# Mutating a minibinder against a DJ-1/PfpI domain protein

The binder covers a surface of short helices, strand edges and loops, where charged side chains lie among nonpolar ones. This surface belongs to a DJ-1/PfpI domain-containing protein from Burkholderiales, and the sequence shown may be one domain of it. All structures and binding effects here are computed, not measured.

Target: MNEAHEIPQHLLGGQQVAILALDGVEQSELAQPRAALQEMGVITRLLSARRGSVQGVEHGRPADTFAVDMTFDKADAFAFDGVLLPGGEKNAAALRHHPQAQAFVRAMDEQGKPLAVICHGPWLLASAGLVQGRRMTSYPALADELRQAGARWEDAPAVRDGHWISSRTPQDLDAFIQGFKELLAERMKRSVAGTADDTLTAVGIDG

Starting binder: MKSKEEVAKEKAEELFKLLKEKKEEEAKEILKELKSKYDEENFFVIRSKAWFNLRKLMIKEGREDLLSVINKLFNEVQ

Structure prediction before any mutation:
Amino acid sequence: MNEAHEIPQHLLGGQQVAILALDGVEQSELAQPRAALQEMGVITRLLSARRGSVQGVEHGRPADTFAVDMTFDKADAFAFDGVLLPGGEKNAAALRHHPQAQAFVRAMDEQGKPLAVICHGPWLLASAGLVQGRRMTSYPALADELRQAGARWEDAPAVRDGHWISSRTPQDLDAFIQGFKELLAERMKRSVAGTADDTLTAVGIDG
Amino acid sequence: MKSKEEVAKEKAEELFKLLKEKKEEEAKEILKELKSKYDEENFFVIRSKAWFNLRKLMIKEGREDLLSVINKLFNEVQ
């Protein structure tokens, strides 16, 4: 019997996830994944261009504001366990032109860290030069641009390729969030397995 | 010269031992000393990696009972 596996909280609790956003971020694509991760004990940090807050939008109208935890120039990818790129056309269109945001996602990708991107969020990844050969999805209108940049675009609710998970629109959020949590949990499991013998030998841990 | 990664690993091991012995105030002092030794940006990185490595040790040794005290410790020293 194949049951939906609940991810144990201890695999996610305390992980650090960066969320990159500017004004115009799609409300549900930031708020819902953030809430789901926080329920598991993940520490989320909103990274943006300036201190203060960013304005969310929903159905083209102002929604919540979200407090900025860190500016891009202060963010060291090494400190984070994963990255979330919500959409919102205005947010994503501006974000793709920020060199420090591009550098952050390049470093996260180079380090093999879970990367979750939805809707127009892939614009930043395309501008950072990361989509060549990548299986992914997005807001449907981006398909031709992503293909021209070398992506293998698919029309699916969620596409997982290595450490990337991508989705199209807010109706895909359940699959998107589940996929991101799985990537974070799997990375922790691999890290634990990779250090089992070394940890016992090097530090003399008495269990 | 120890790298930030090496410092984080060593501190995680030291913290894990202390927390298993229920020495929470001593663990807190370790993080406070670390904070005083490094500038804000380097401390943020080292702290984040120490937190990750400590959770690895917790899982490896089947000590998921320590998750809440580990997270409390790090939330108190930022």

The binder has 78 residues and meets the target mainly through its third helix. Each round mutates the incumbent, the best design so far, and is compared with it.

## Round 1

Isoleucine in place of the binder's Leu57, in helix 3, is predicted to be tolerated, with no clear gain. Leucine rests on target Thr199, whereas isoleucine finds no lasting partner, and binder Lys56 loses its hydrogen bond to target Ser191. Both contacts seem dispensable. The starting design stays.

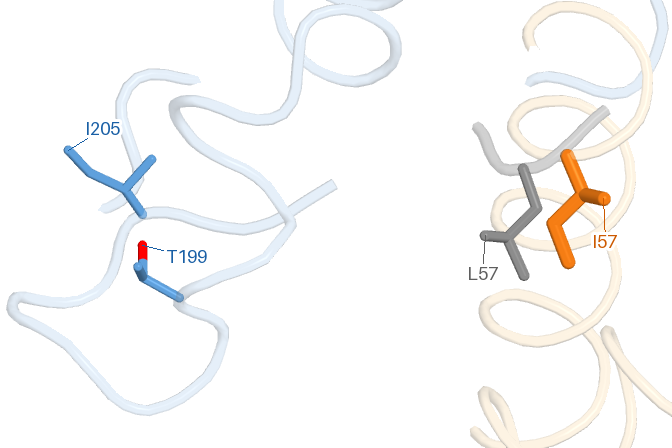
Isoleucine in place of Leu57 near Thr199 and Ile205, with the old side chain gray, the new one orange and target residues blue. These views use one predicted model apiece and draw its polar contacts as dashes; a bond that most other predictions lack is treated as absent in the text.

## Round 2

With leucine in place of Phe52, midway along binder helix 3, predicted affinity is far lower. The ring lies against target Asp81, Arg187, Met188 and Ser191, while leucine reaches only Met188. A broad, flat side chain probably fills this site in a way a smaller, branched one cannot. Phe52 stays.

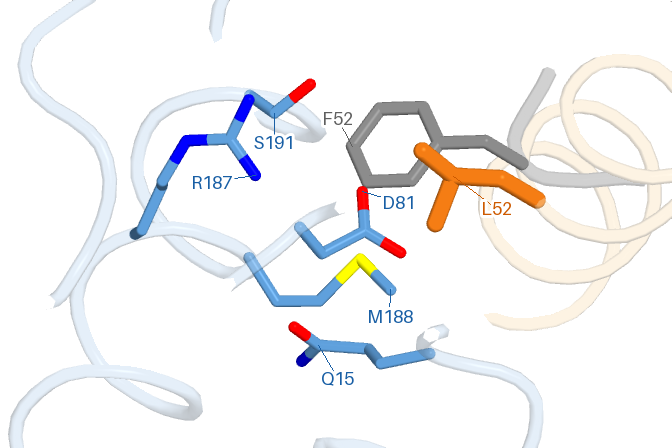
Leucine in place of Phe52, with target Asp81, Arg187, Met188 and Ser191.

## Round 3

Tyrosine in place of the binder's Phe52 leaves the modelled interaction about as strong. It keeps target Asp81 and Met188, giving up Arg187 and Ser191 but reaching Gln15. This supports the idea that the aromatic ring is what matters. The incumbent is unchanged.

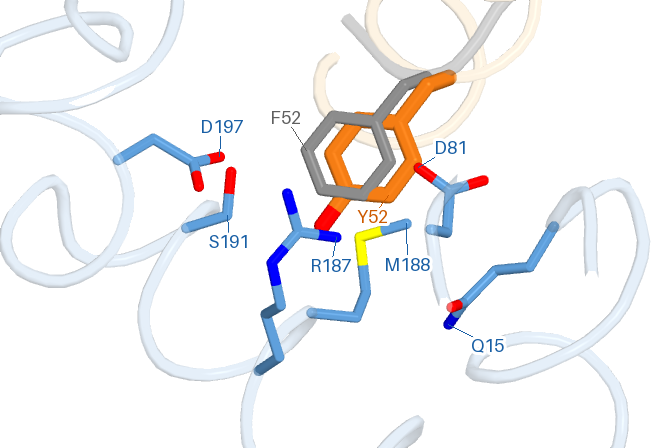
Tyrosine in place of Phe52, with target Gln15, Asp81, Arg187, Met188 and Ser191.

## Round 4

Histidine in place of Lys49, in binder helix 3, is computed to be unfavorable. Both residues touch target Phe78. Histidine adds a hydrogen bond to its backbone and removes a positive charge from beside target Arg187. These look like improvements, so the contacts do not explain the loss. Lys49 stays.

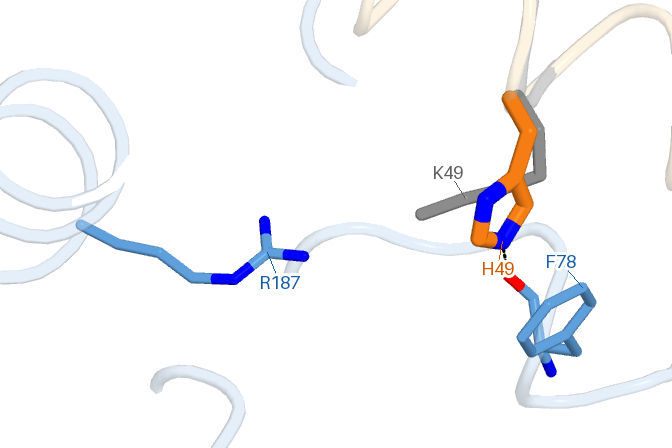
Histidine in place of Lys49, with target Phe78 and Arg187.

## Round 5

Aspartate in place of Glu41 and valine in place of Met58, both in binder helix 3, are together predicted to be neutral. The shorter acid keeps the salt bridge to target Lys74. Methionine only grazes target His10, so valine has little to lose there. Binder Lys56 again drops its hydrogen bond to target Ser191. Neither mutation is kept.

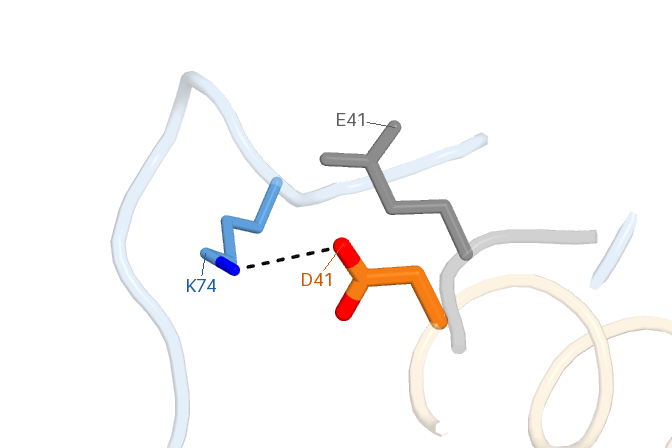
Aspartate in place of Glu41, with target Lys74.

## Round 6

Glutamate in place of Lys56, in binder helix 3, makes the design less likely to bind, by the model. Like lysine, it hydrogen-bonds to target Ser191 and touches Val192, but it misses Thr195. A carboxylate may be costly to bury against this partly nonpolar helix face. The mutation is dropped.

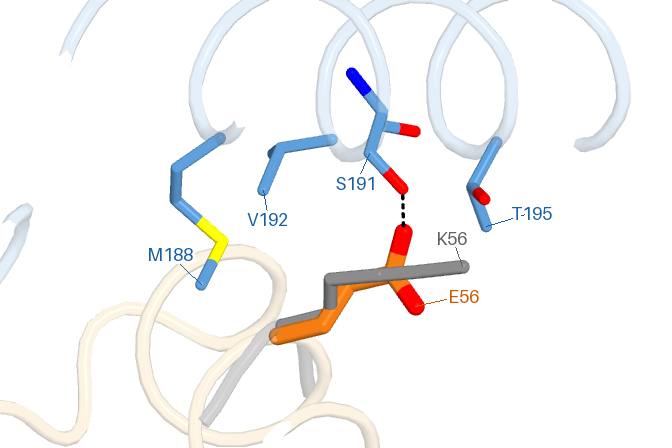
Glutamate in place of Lys56, with target Met188, Ser191, Val192 and Thr195.

## Round 7

With alanine in place of Val45 and valine in place of Lys56, both in binder helix 3, the modelled interaction gets stronger. Val45 touches target Asp76, Phe78 and Ala79, while alanine keeps only Phe78. Val56 gives up the Ser191 hydrogen bond and the Thr195 contact, and nestles against target Met188, Ser191 and Val192.

Binder Lys4, Glu41 and Ser48 also gain packing against target Phe78, Lys74 and Gln16, respectively. Smaller side chains may let the helix settle closer, though neither mutation can be credited alone. This design becomes the incumbent.

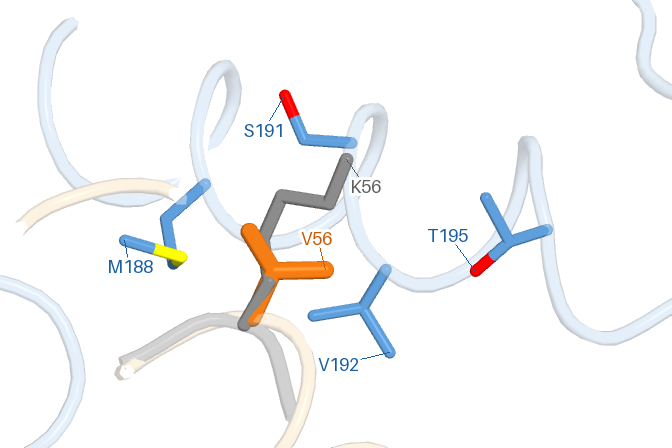
Valine in place of Lys56, with target Met188, Ser191, Val192 and Thr195.

## Round 8

Leucine in place of Lys4, in binder helix 1, barely moves predicted affinity. Contact with target Phe78 survives, and the salt bridge to target Asp76 goes. That ion pair may be worth little because water competes for both charges. Lys4 stays.

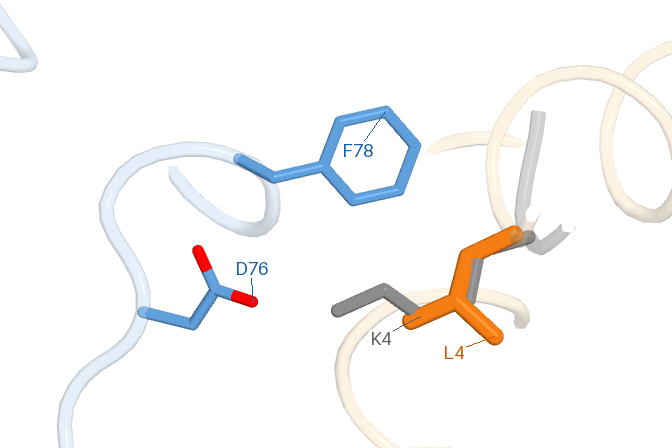
Leucine in place of Lys4, with target Asp76 and Phe78.

## Round 9

Asparagine in place of Glu5 in binder helix 1, with glutamine in place of Phe44 in helix 3, is predicted to be damaging. Position 5 still touches target Phe78. Phe44 spans target Arg45, Met70, Ala79 and Phe80, whereas glutamine just brushes Ala79, and binder Glu41 loses its salt bridge to target Lys74. Removing the ring is the likelier cause, although the pair cannot be separated here. Both are discarded.

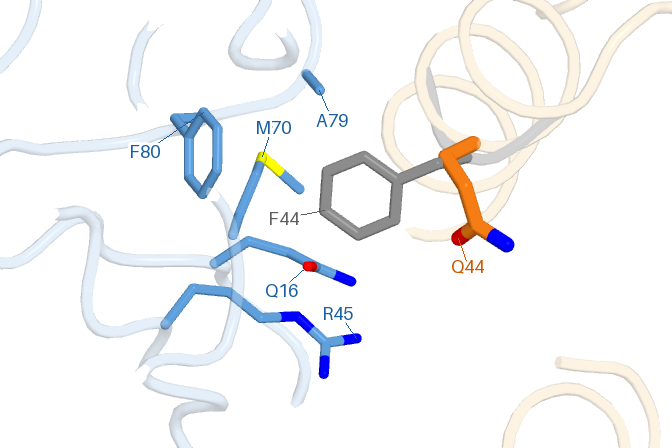
Glutamine in place of Phe44, with target Arg45, Met70, Ala79 and Phe80.

## Round 10

With leucine in place of Val56 and asparagine in place of Lys60, both in binder helix 3, the modelled interaction gets much weaker. Leucine meets the same target residues as valine: Met188, Ser191 and Val192. Lys60 lies on target Thr195, while asparagine hardly reaches Ala196. Binder Arg55 gains a hydrogen bond to the target's Gly14 backbone.

These small shifts do not account for so large a drop. Leucine may fit awkwardly, or asparagine may unsettle the helix. Neither is kept.

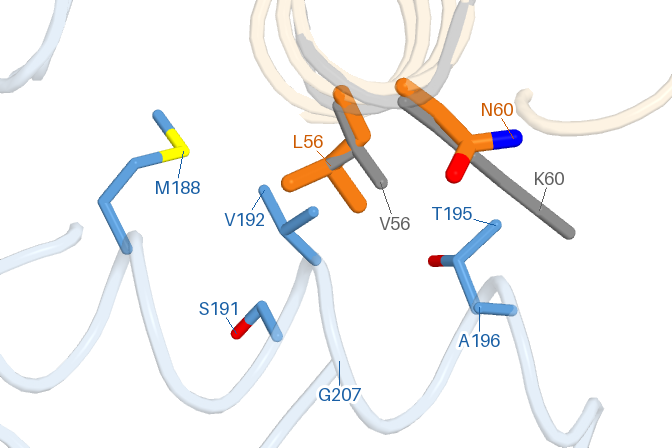
Leucine in place of Val56 and asparagine in place of Lys60, with target Met188, Ser191, Val192, Thr195 and Ala196.

## Round 11

Leucine in place of the binder's Phe44 lowers predicted affinity. It keeps target Arg45 but loses Met70, Ala79 and Phe80. Read alongside round 9, this suggests that nonpolar character is not enough, and that the patch needs the ring's reach. Phe44 stays.

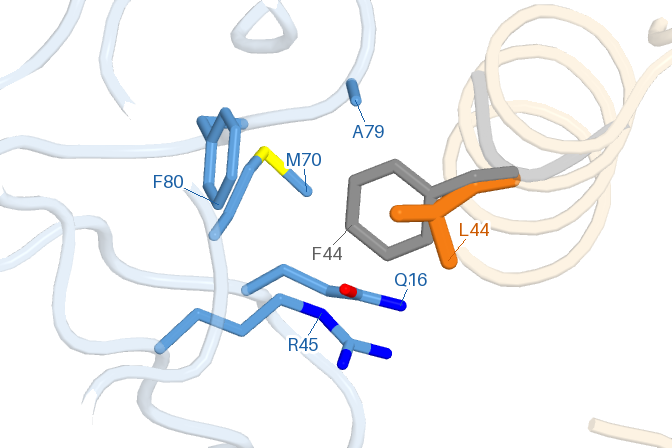
Leucine in place of Phe44, with target Arg45, Met70, Ala79 and Phe80.

## Round 12

Arginine in place of Trp51, in binder helix 3, is computed to be favorable. Tryptophan covers target Gly14 and Ile43, and arginine keeps only Gly14. Elsewhere, binder Ser48 trades packing on target Gln16 for a hydrogen bond to it, and Phe44 now touches Gln16 too. Binder Leu57 reaches target Val203, while Ala45 leaves target Phe78.

No salt bridge appears, so the gain may come from a flexible side chain letting its neighbors seat better than the rigid indole does. This design becomes the incumbent.

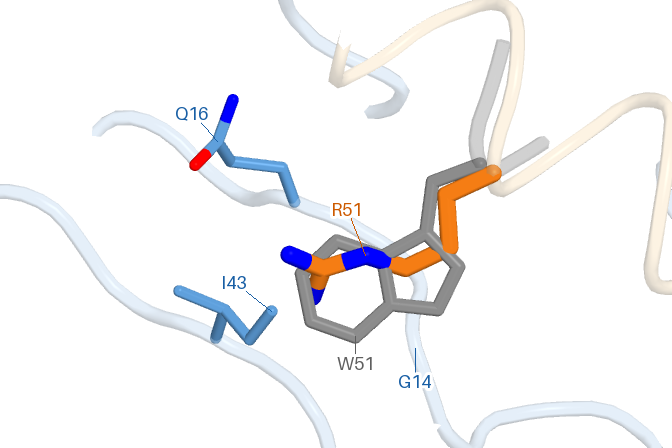
Arginine in place of Trp51, with target Gly14, Gln16 and Ile43.

## Round 13

Lysine in place of Glu13 in binder helix 1, with tyrosine in place of Phe52, is predicted to be tolerated, without benefit. Position 13 shifts from target Ala202 and Val203 to Thr199 and Val203, none of them charged, which may be why reversing its charge passes unnoticed. Tyrosine loses target Arg187 but hydrogen-bonds to Ser191. The incumbent stands.

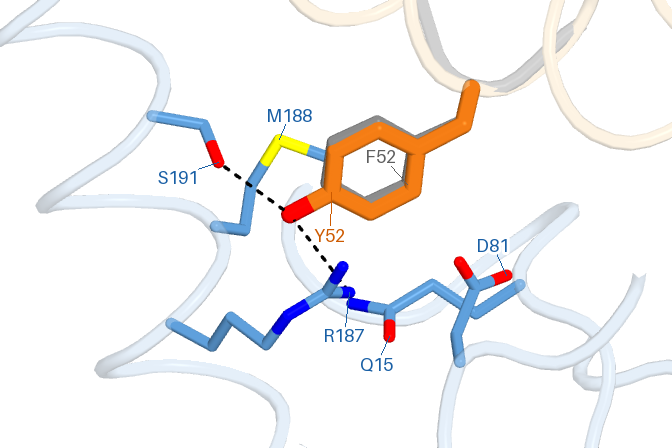
Tyrosine in place of Phe52, with target Gln15, Asp81, Arg187, Met188 and Ser191.

## Round 14

Alanine in place of the binder's Lys60 leaves the design about as likely to bind, by the model. Lysine now lies along target Val192 and Leu200, while alanine touches Thr195, and binder Leu57 loses target Val203. The long side chain seems unnecessary, so its loss alone is unlikely to explain round 10. Lys60 stays.

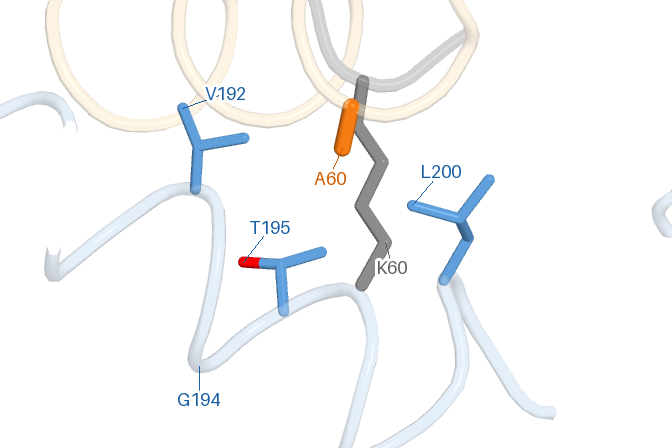
Alanine in place of Lys60, with target Val192, Thr195 and Leu200.

## Round 15

Arginine in place of Lys9, in binder helix 1, is computed to be neutral. Lysine touches target Ala202, but arginine forms no stable contact, and binder Leu57 again parts from target Val203. This edge of the interface appears to contribute little. The mutation is not kept.

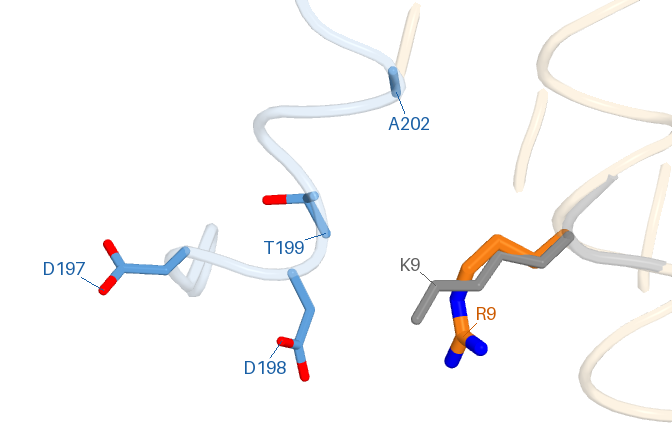
Arginine in place of Lys9, with target Asp197, Asp198, Thr199 and Ala202.

## Round 16

Tyrosine in place of the binder's Phe52, alone on the current incumbent, leaves predicted affinity essentially level. The ring keeps target Gln15, Asp81, Met188 and Ser191, and gains a hydrogen bond to Ser191. It loses Arg187, and binder Leu57 loses target Val203. The added hydroxyl seems to bring no net benefit, and Phe52 stays.

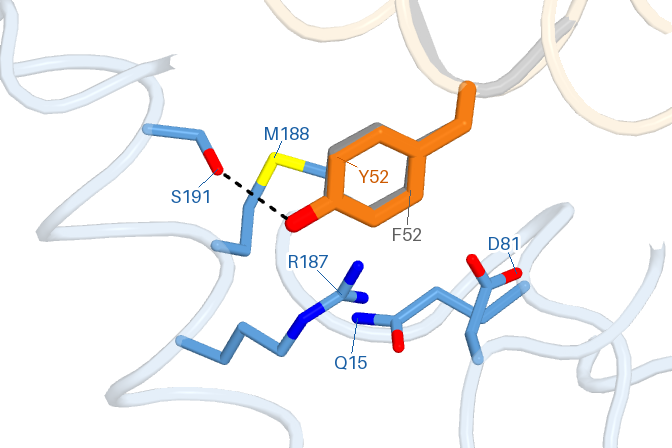
Tyrosine in place of Phe52, with target Gln15, Asp81, Arg187, Met188 and Ser191.

## The best design

The round 12 design is the best overall, carrying Ala45, Arg51 and Val56. It is far more likely to bind than the starting design, by the model, and its interface is predicted with confidence.

Final binder: MKSKEEVAKEKAEELFKLLKEKKEEEAKEILKELKSKYDEENFFAIRSKARFNLRVLMIKEGREDLLSVINKLFNEVQ

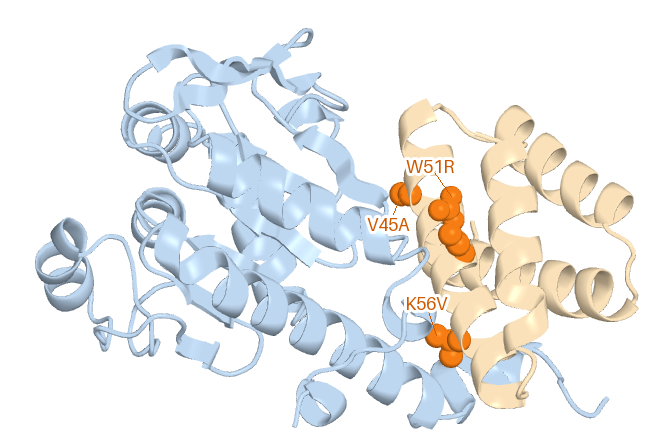
The final complex, with the target pale blue, the binder pale orange and side chains that differ from the start as orange spheres.

## What this target wants

The predictions favor aromatic anchors on binder helix 3. Phe44 covers the target's Arg45, Met70, Ala79 and Phe80, and phenylalanine or tyrosine at 52 lies against target Asp81 and Met188. Leucine is predicted to be damaging at either position.

Around these anchors, the model prefers compact nonpolar residues, tested only as a pair: alanine at 45 by target Ala79, and valine at 56 against target Met188 and Val192. At binder position 51, beside target Gly14, it prefers arginine to tryptophan. Binder positions 4, 9, 13, 57 and 60 accept at least some substitution, and either acid at 41 pairs with target Lys74.

The predictions argue against histidine at binder position 49, glutamate at 56, leucine at 56 combined with asparagine at 60, and glutamine at 44 combined with asparagine at 5. An extra hydrogen bond does not by itself raise predicted affinity here, and keeping the rings while improving the fit around them looks more promising.